The target is a SLAP domain-containing protein from Bacillaceae.

Target sequence: MEKIKIKPAKAHEQQIENEEVLKEIEDVQLYFDQNNLPLKDHSINYVVLRGLYEPIDKTMMLVGVFVNNSHSTITALQGSMQISLRENSEVTFPKMDFKFPPEFLGELHHNEGFIVHVKVPTQGLESEKRVYQTTELLGKIEDIQIIKVDNN

Starting nanobody (VHH), numbered sequentially along the chain: QVQLVESGGGLVQAGGSLRLSCTASGRTDSIYAMAWFRQAPGKERDRVSAIQVDPVITWYHDSVKGRFTISRDNAKNTVYLQMNSLKPEDTAVYYCAAYLSDTWTGSRLDEYWGQGTQVTVSS

Backbone model:
Amino acid sequence: MEKIKIKPAKAHEQQIENEEVLKEIEDVQLYFDQNNLPLKDHSINYVVLRGLYEPIDKTMMLVGVFVNNSHSTITALQGSMQISLRENSEVTFPKMDFKFPPEFLGELHHNEGFIVHVKVPTQGLESEKRVYQTTELLGKIEDIQIIKVDNN
Amino acid sequence: QVQLVESGGGLVQAGGSLRLSCTASGRTDSIYAMAWFRQAPGKERDRVSAIQVDPVITWYHDSVKGRFTISRDNAKNTVYLQMNSLKPEDTAVYYCAAYLSDTWTGSRLDEYWGQGTQVTVSS
Repeated sequence: MEKIKIKPAKAHEQQIENEEVLKEIEDVQLYFDQNNLPLKDHSINYVVLRGLYEPIDKTMMLVGVFVNNSHSTITALQGSMQISLRENSEVTFPKMDFKFPPEFLGELHHNEGFIVHVKVPTQGLESEKRVYQTTELLGKIEDIQIIKVDNN
Repeated sequence: QVQLVESGGGLVQAGGSLRLSCTASGRTDSIYAMAWFRQAPGKERDRVSAIQVDPVITWYHDSVKGRFTISRDNAKNTVYLQMNSLKPEDTAVYYCAAYLSDTWTGSRLDEYWGQGTQVTVSS
């Protein structure tokens, strides 16, 4: 059973001295250790963990993890992502484009993942502030492009 | 604390282009994201586009996707909105916003606004 190691992206390495950041990394590591996630082999995977909805500005702060299951070390990753709610198709999120260049990502080895926080607008939510859990959220990625290093 | 100054608005014919700029000063190293909003007379302020700084993540309102492009020059602490194929419906005051956080997690974002720049698209 392959273990996924959760680590900061290169650009975020110094922030692990912050206790809030460190605790989040540890909590996400525990989640990956305790759950048998259906990650696709030879791929980049994206796992959406939670969303905090703020009704004042009708945005959600999304917490998700990109996982390198490609069997190569990568130094750059880009693509598009789309979020939806599992039980409410009337709620919409815009399609997002992401770009993680080498100065942000560093080297991401096979079976390593990193946390990304994204503030995204929502349409169709009018309720109070709440947390959406991983079981309520779907995340899809597409148009993935990577830059690999040679593993000689 | 940041100060935001928009520029680049004006009058343009339908089908034309404008490029808006928003330059940030102050605590610019804490900027988590920057966004463009617009407000037409008698309407609510709408989100147009945003760019998250680190990592780079962008999105667009459906009504402008394919016509507008958001970008950022980190060295100048400036966000741009390239607006192509402009329509009369794009007429609004355009506002720049910045969201600041001390960590990459984006917890407890402080929100700052510019004073706006007028865009008028004539038919």

All structures and outcomes below are computed predictions, not measurements, and real binding may differ.

The first variant is I57A/S107R, with the starting nanobody as the reference. Binder I57, in CDR2, rests against target M81, M96, F98 and V118, while S107, in CDR3, grazes target E20. The edited binder is predicted to underperform the reference by a wide margin. No reliable bound pose emerges. Alanine probably leaves the hydrophobic patch unfilled, although the arginine may also contribute.

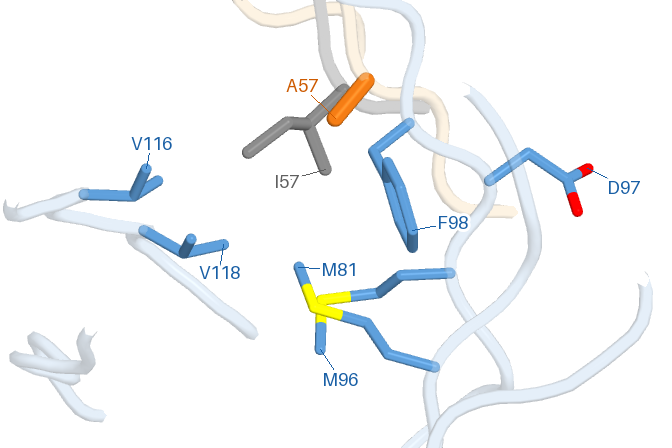
I57A overlaid on the reference pose near target M81, M96, F98 and V118, with the old side chain gray, the new one orange and target residues blue. Dashes in these pictures mark polar contacts in a single prediction; the discussion ignores those that don't recur across predictions.

D54E/P55R alters CDR2, where D54 hydrogen-bonds to target H12 and touches target F104, and P55 lies against target F100 and F104. This variant is modelled as a much weaker binder and cannot be placed with confidence. A long, charged arginine plausibly suits the aromatic surface less well than compact proline, but its effect is not separated from that of the glutamate.

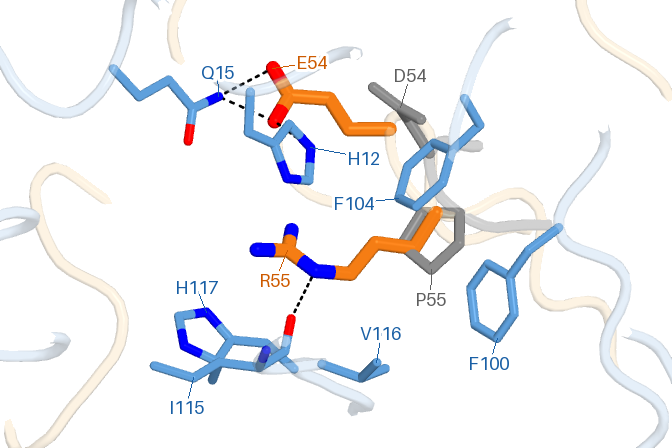
D54E/P55R near target H12, F100, F104 and V116.

D54S/P55F replaces the same pair, which faces target H12, F100 and F104, with a small polar residue and an aromatic one. The predicted hold on the target loosens sharply. Again there is no dependable pose. Hydrophobicity at binder position 55 may not be enough, and the size or backbone rigidity of proline may matter.

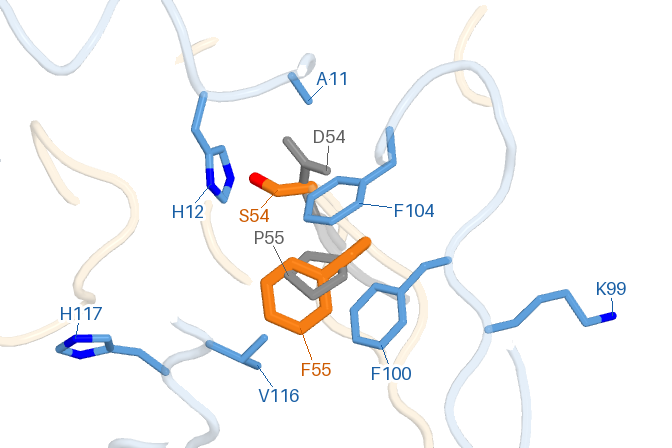
D54S/P55F beside target H12, K99, F100 and F104.

In V56D/T105K, the original CDR2 valine pairs its backbone with that of target K99, and the CDR3 threonine touches target H117 and bonds to it through its own backbone. The edits appear to impair binding in the model. D56 keeps the backbone pairing, but K105 only brushes target E20 and M61. Binder W59, T103 and W104 lose interactions with target M96, V21 and Q15, respectively. A lysine that unsettles CDR3 is the likelier cause.

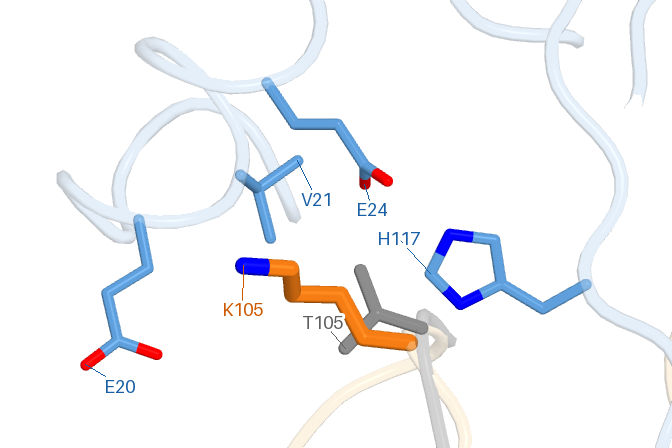
T105K with target E20, V21, E24 and H117.

Y32F/A33S lies in CDR1. Binder Y32 leans on target M61 and hydrogen-bonds to the backbone of target H117, whereas A33 has no consistent contact. The edited binder is predicted to outbind the reference. F32 lies against both M61 and H117, suggesting that ring packing can replace the hydroxyl's bond. S33 lightly touches target K119, and binder R47 comes near that lysine despite their like charges. Neither edit can be credited alone, and both are carried forward in the new reference.

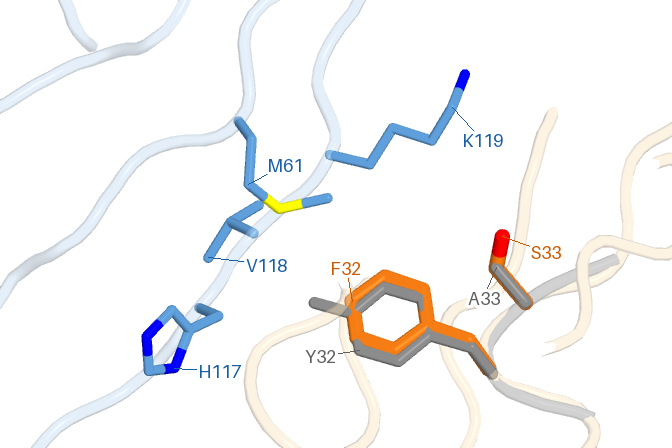
Y32F/A33S beside target M61, H117, V118 and K119.

D54R/T58S changes the aspartate that meets target H12 and F104, along with a CDR2 threonine whose backbone pairs with that of target D97. The variant is expected to be about as effective a binder as the reference and is not retained. R54 still touches target F104 and bonds to H12 through its backbone, while S58 preserves the pairing. These contacts evidently need neither a negative charge at position 54 nor the threonine methyl group.

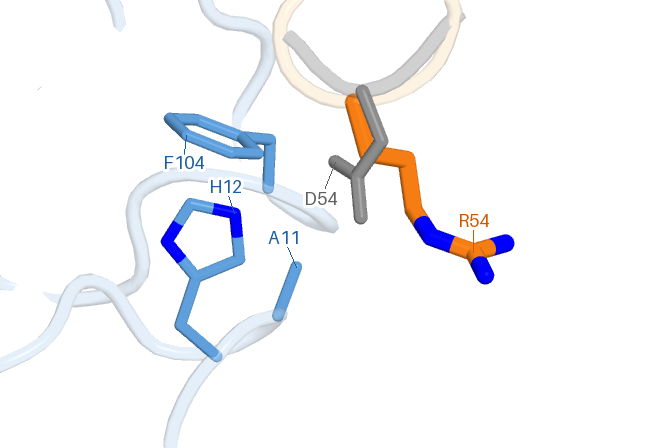
D54R near target A11, H12 and F104.

I57K/T58Y replaces the isoleucine seated on target M81, M96, F98 and V118 and the threonine paired with target D97. The computed hold on the target loosens greatly, and no trustworthy pose remains. Burying a lysine charge among nonpolar side chains is probably costly, though the bulky tyrosine may add to the loss.

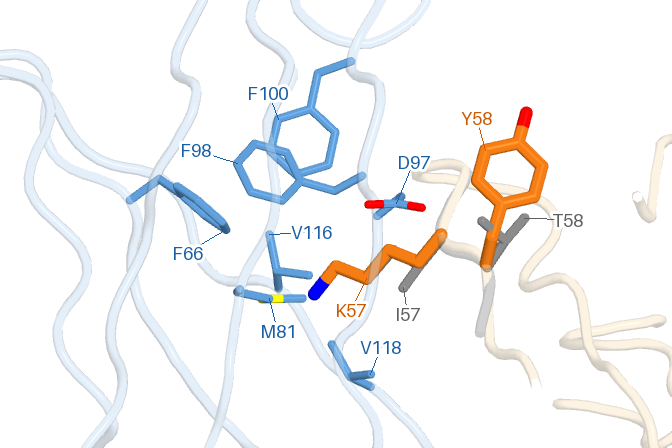
I57K/T58Y overlaid on the reference pose, with target M81, D97, F98 and V118.

V56D/T58V edits the binder residues that pair with the backbones of target K99 and D97. It appears to have little effect on predicted binding, and the reference stays. Both backbone bonds persist, and V58 adds packing against D97. Binder D54 loses its contacts with target H12 and F104, and binder W104 loses one with target I25. Positions 56 and 58 probably accept these edits because they bind chiefly through the main chain.

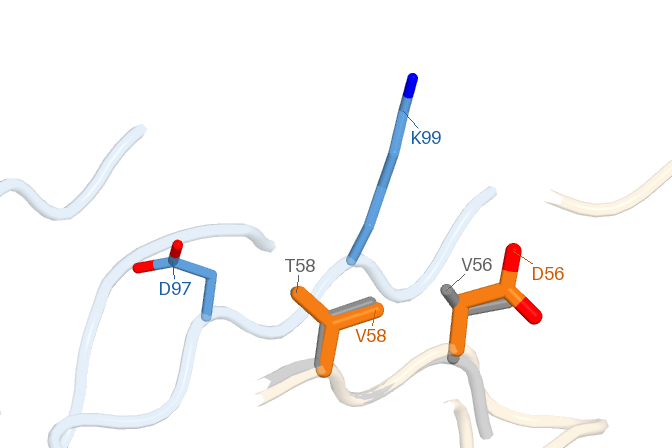
V56D/T58V opposite target D97 and K99.

F32L/G106V changes the ring that lies on target M61 and H117 and a CDR3 glycine that skims M61. This binder is predicted to fall far short of the reference. L32 makes no lasting contact, and V106 gains nothing over glycine. Binder Y99 leaves target K119, and binder W104 loses its backbone bond to target Q15 and its contact with target I25. Leucine may be unable to replace the flat ring, and valine may restrict the CDR3 backbone.

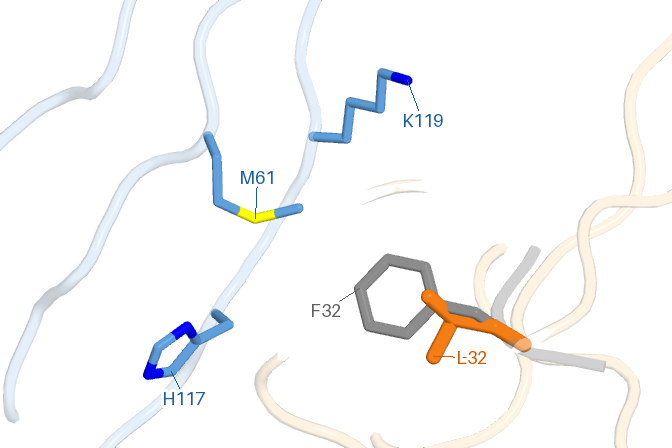
F32L with target M61, H117 and K119.

F32D/G106N puts polar residues in place of the same phenylalanine and glycine beside target M61. The variant is modelled as a far weaker binder. D32 has no stable contact, and N106 only grazes M61. Binder I57 separates from target M81, and binder Y99 from target K119. Binder R47 also moves away from K119, but any relief of repulsion seems too small to offset the lost packing.

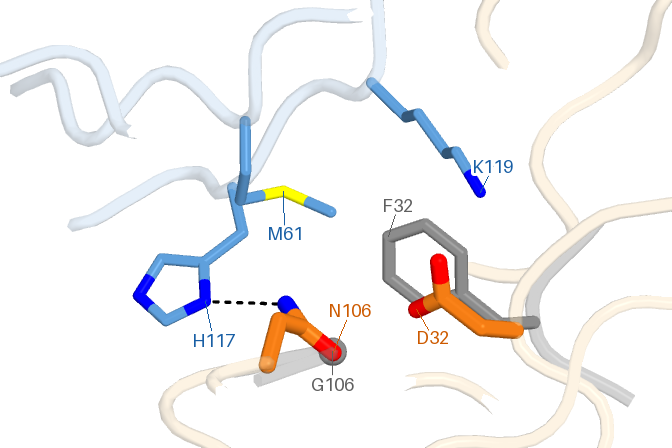
F32D/G106N near target M61, H117 and K119.

I57Y/S107D replaces the isoleucine on target M81, M96, F98 and V118 and the serine at the edge of target E20. The binder's predicted grip loosens drastically, leaving no credible pose. Tyrosine may be too large or polar for the patch, and aspartate may repel E20; the two effects cannot be separated.

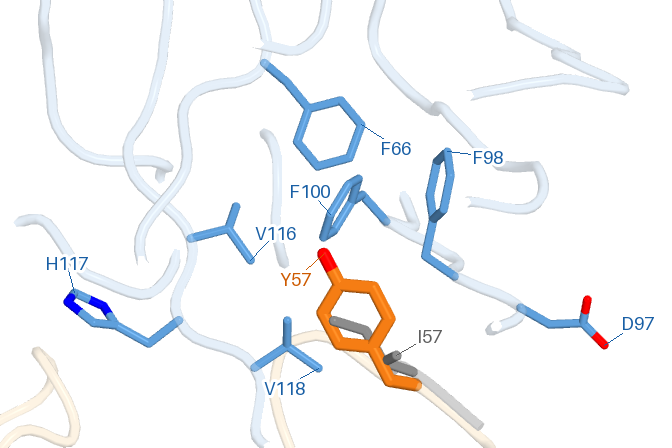
I57Y among target F66, F98, F100, V116 and V118.

W104F/T105V lies in CDR3. Binder W104 contacts target H12, Q15, V21, I25 and I115, with a backbone bond to Q15, and T105 rests on target H117. The edits appear to improve binding in the model. Binder F104 keeps the backbone bond and contacts H12, V21, I115 and H117, while V105 spans target E20, V21, E24 and H117. Binder R47 gains a salt bridge to target D57, and binder Q52 and T103 gain packing against target V118 and Q15, respectively, although binder L109 leaves target K119. The smaller ring and nonpolar valine together probably seat the loop more snugly. This variant becomes the reference.

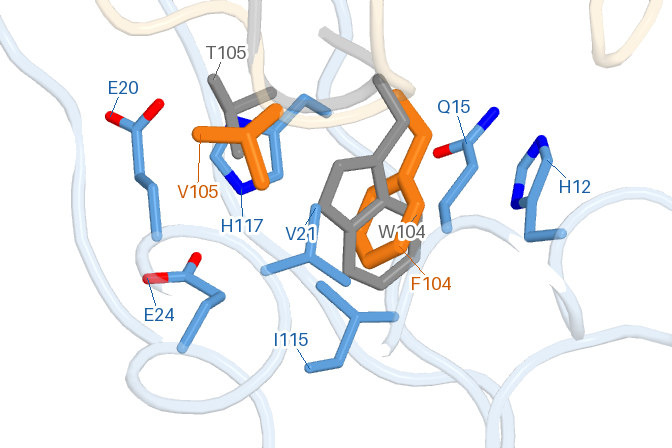
W104F/T105V with target H12, Q15, E20, V21, E24, I115 and H117.

I57L/T58I places aliphatic residues where the binder meets target M81, M96, F98 and V118 and pairs with target D97. The edited binder is expected to underperform the reference. I58 keeps the backbone bond, but L57 no longer reaches M96, and binder Q52 loses V118. Since leucine and isoleucine are isomers, the patch may be sensitive to shape as well as hydrophobicity, though T58I could share responsibility.

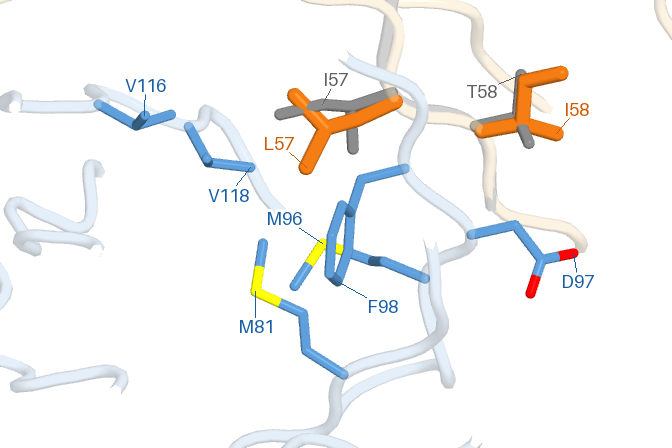
I57L/T58I against target M81, M96, D97, F98 and V118.

In W59L/G106I, the original CDR2 tryptophan covers target P94, M96 and P121, and the glycine backbone bonds to target H117 in the current reference. The variant is computed to be a much weaker binder. L59 touches the same residues, I106 keeps the bond and adds packing against target M61 and H117, and binder L109 regains target K119. These contacts do not explain the drop. However, binder R47 loses its hydrogen bond and salt bridge to target D57, and binder Q52 leaves target V118, suggesting a shift in how the nanobody sits.

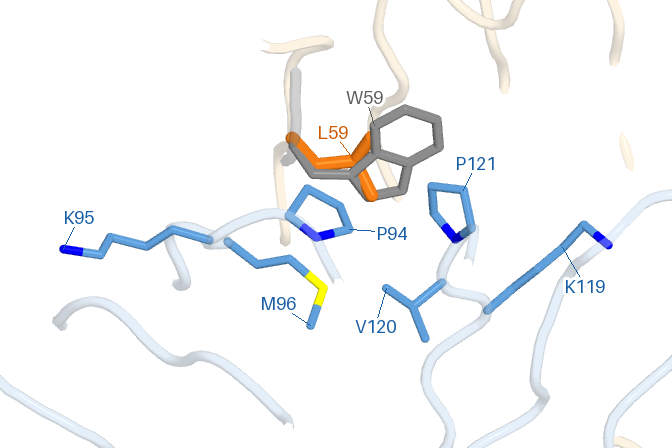
W59L beside target P94, M96 and P121.

D54N/G106S changes the aspartate touching target F104 and the glycine bonded to target H117. The predicted hold on the target is essentially unchanged, and the reference stays. N54 keeps its contact and adds a backbone bond to target H12, whereas S106 loses its bond and only brushes target E20, M61 and H117. Binder Q52 and L109 gain interactions with target K119, while binder Q52, T103 and F104 lose packing against target V118, Q15 and H117, respectively. The gains and losses plausibly cancel.

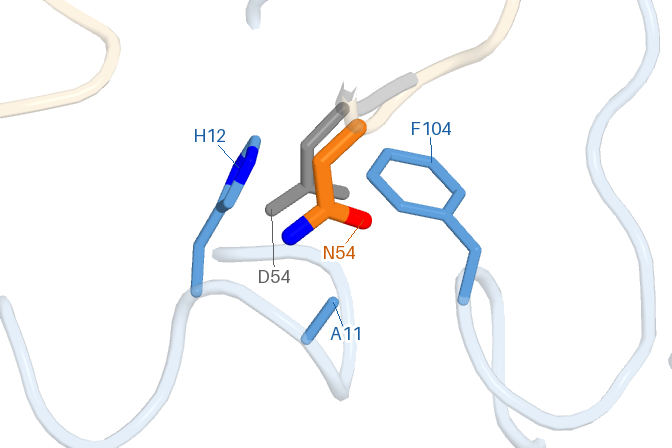
D54N with target A11, H12 and F104.

The best design overall carries Y32F/A33S/W104F/T105V. Its interface is modelled with confidence, and it is predicted to bind far better than the starting nanobody.

Final sequence: QVQLVESGGGLVQAGGSLRLSCTASGRTDSIFSMAWFRQAPGKERDRVSAIQVDPVITWYHDSVKGRFTISRDNAKNTVYLQMNSLKPEDTAVYYCAAYLSDTFVGSRLDEYWGQGTQVTVSS

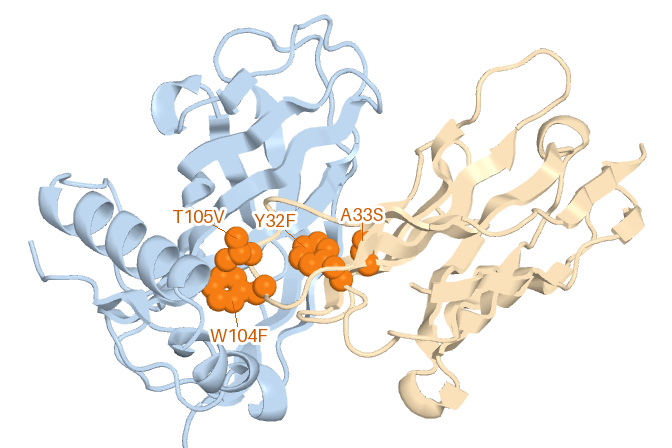
The final complex, with the target pale blue, the binder pale orange and the side chains changed by Y32F/A33S/W104F/T105V as orange spheres.

The predictions favor a binder that combines backbone pairing with closely fitted nonpolar side chains. In CDR2, they favor isoleucine at 57 on target M81, M96, F98 and V118, proline at 55 against target F100 and F104, and tryptophan at 59 over target P94, M96 and P121. Binder positions 56 and 58 pair with the target backbone and, like 54, accept some variation. Phenylalanine at 32, tested with serine at 33, suits target M61 and H117. In CDR3, phenylalanine at 104 with valine at 105 suits the surface formed by the target's helical residues around V21 and its strand residue H117. Framework R47 adds a salt bridge to target D57.

The predictions disfavor variants that shrink, enlarge, reshape or charge binder position 57, replace P55, remove the aromatic ring at 32 or 59, put lysine at 105, or put a residue larger than serine at 106. Charged residues at 107 appear only alongside edits of I57, so their own effect is unknown. Because every edit comes paired with another, these preferences for single positions remain inferences.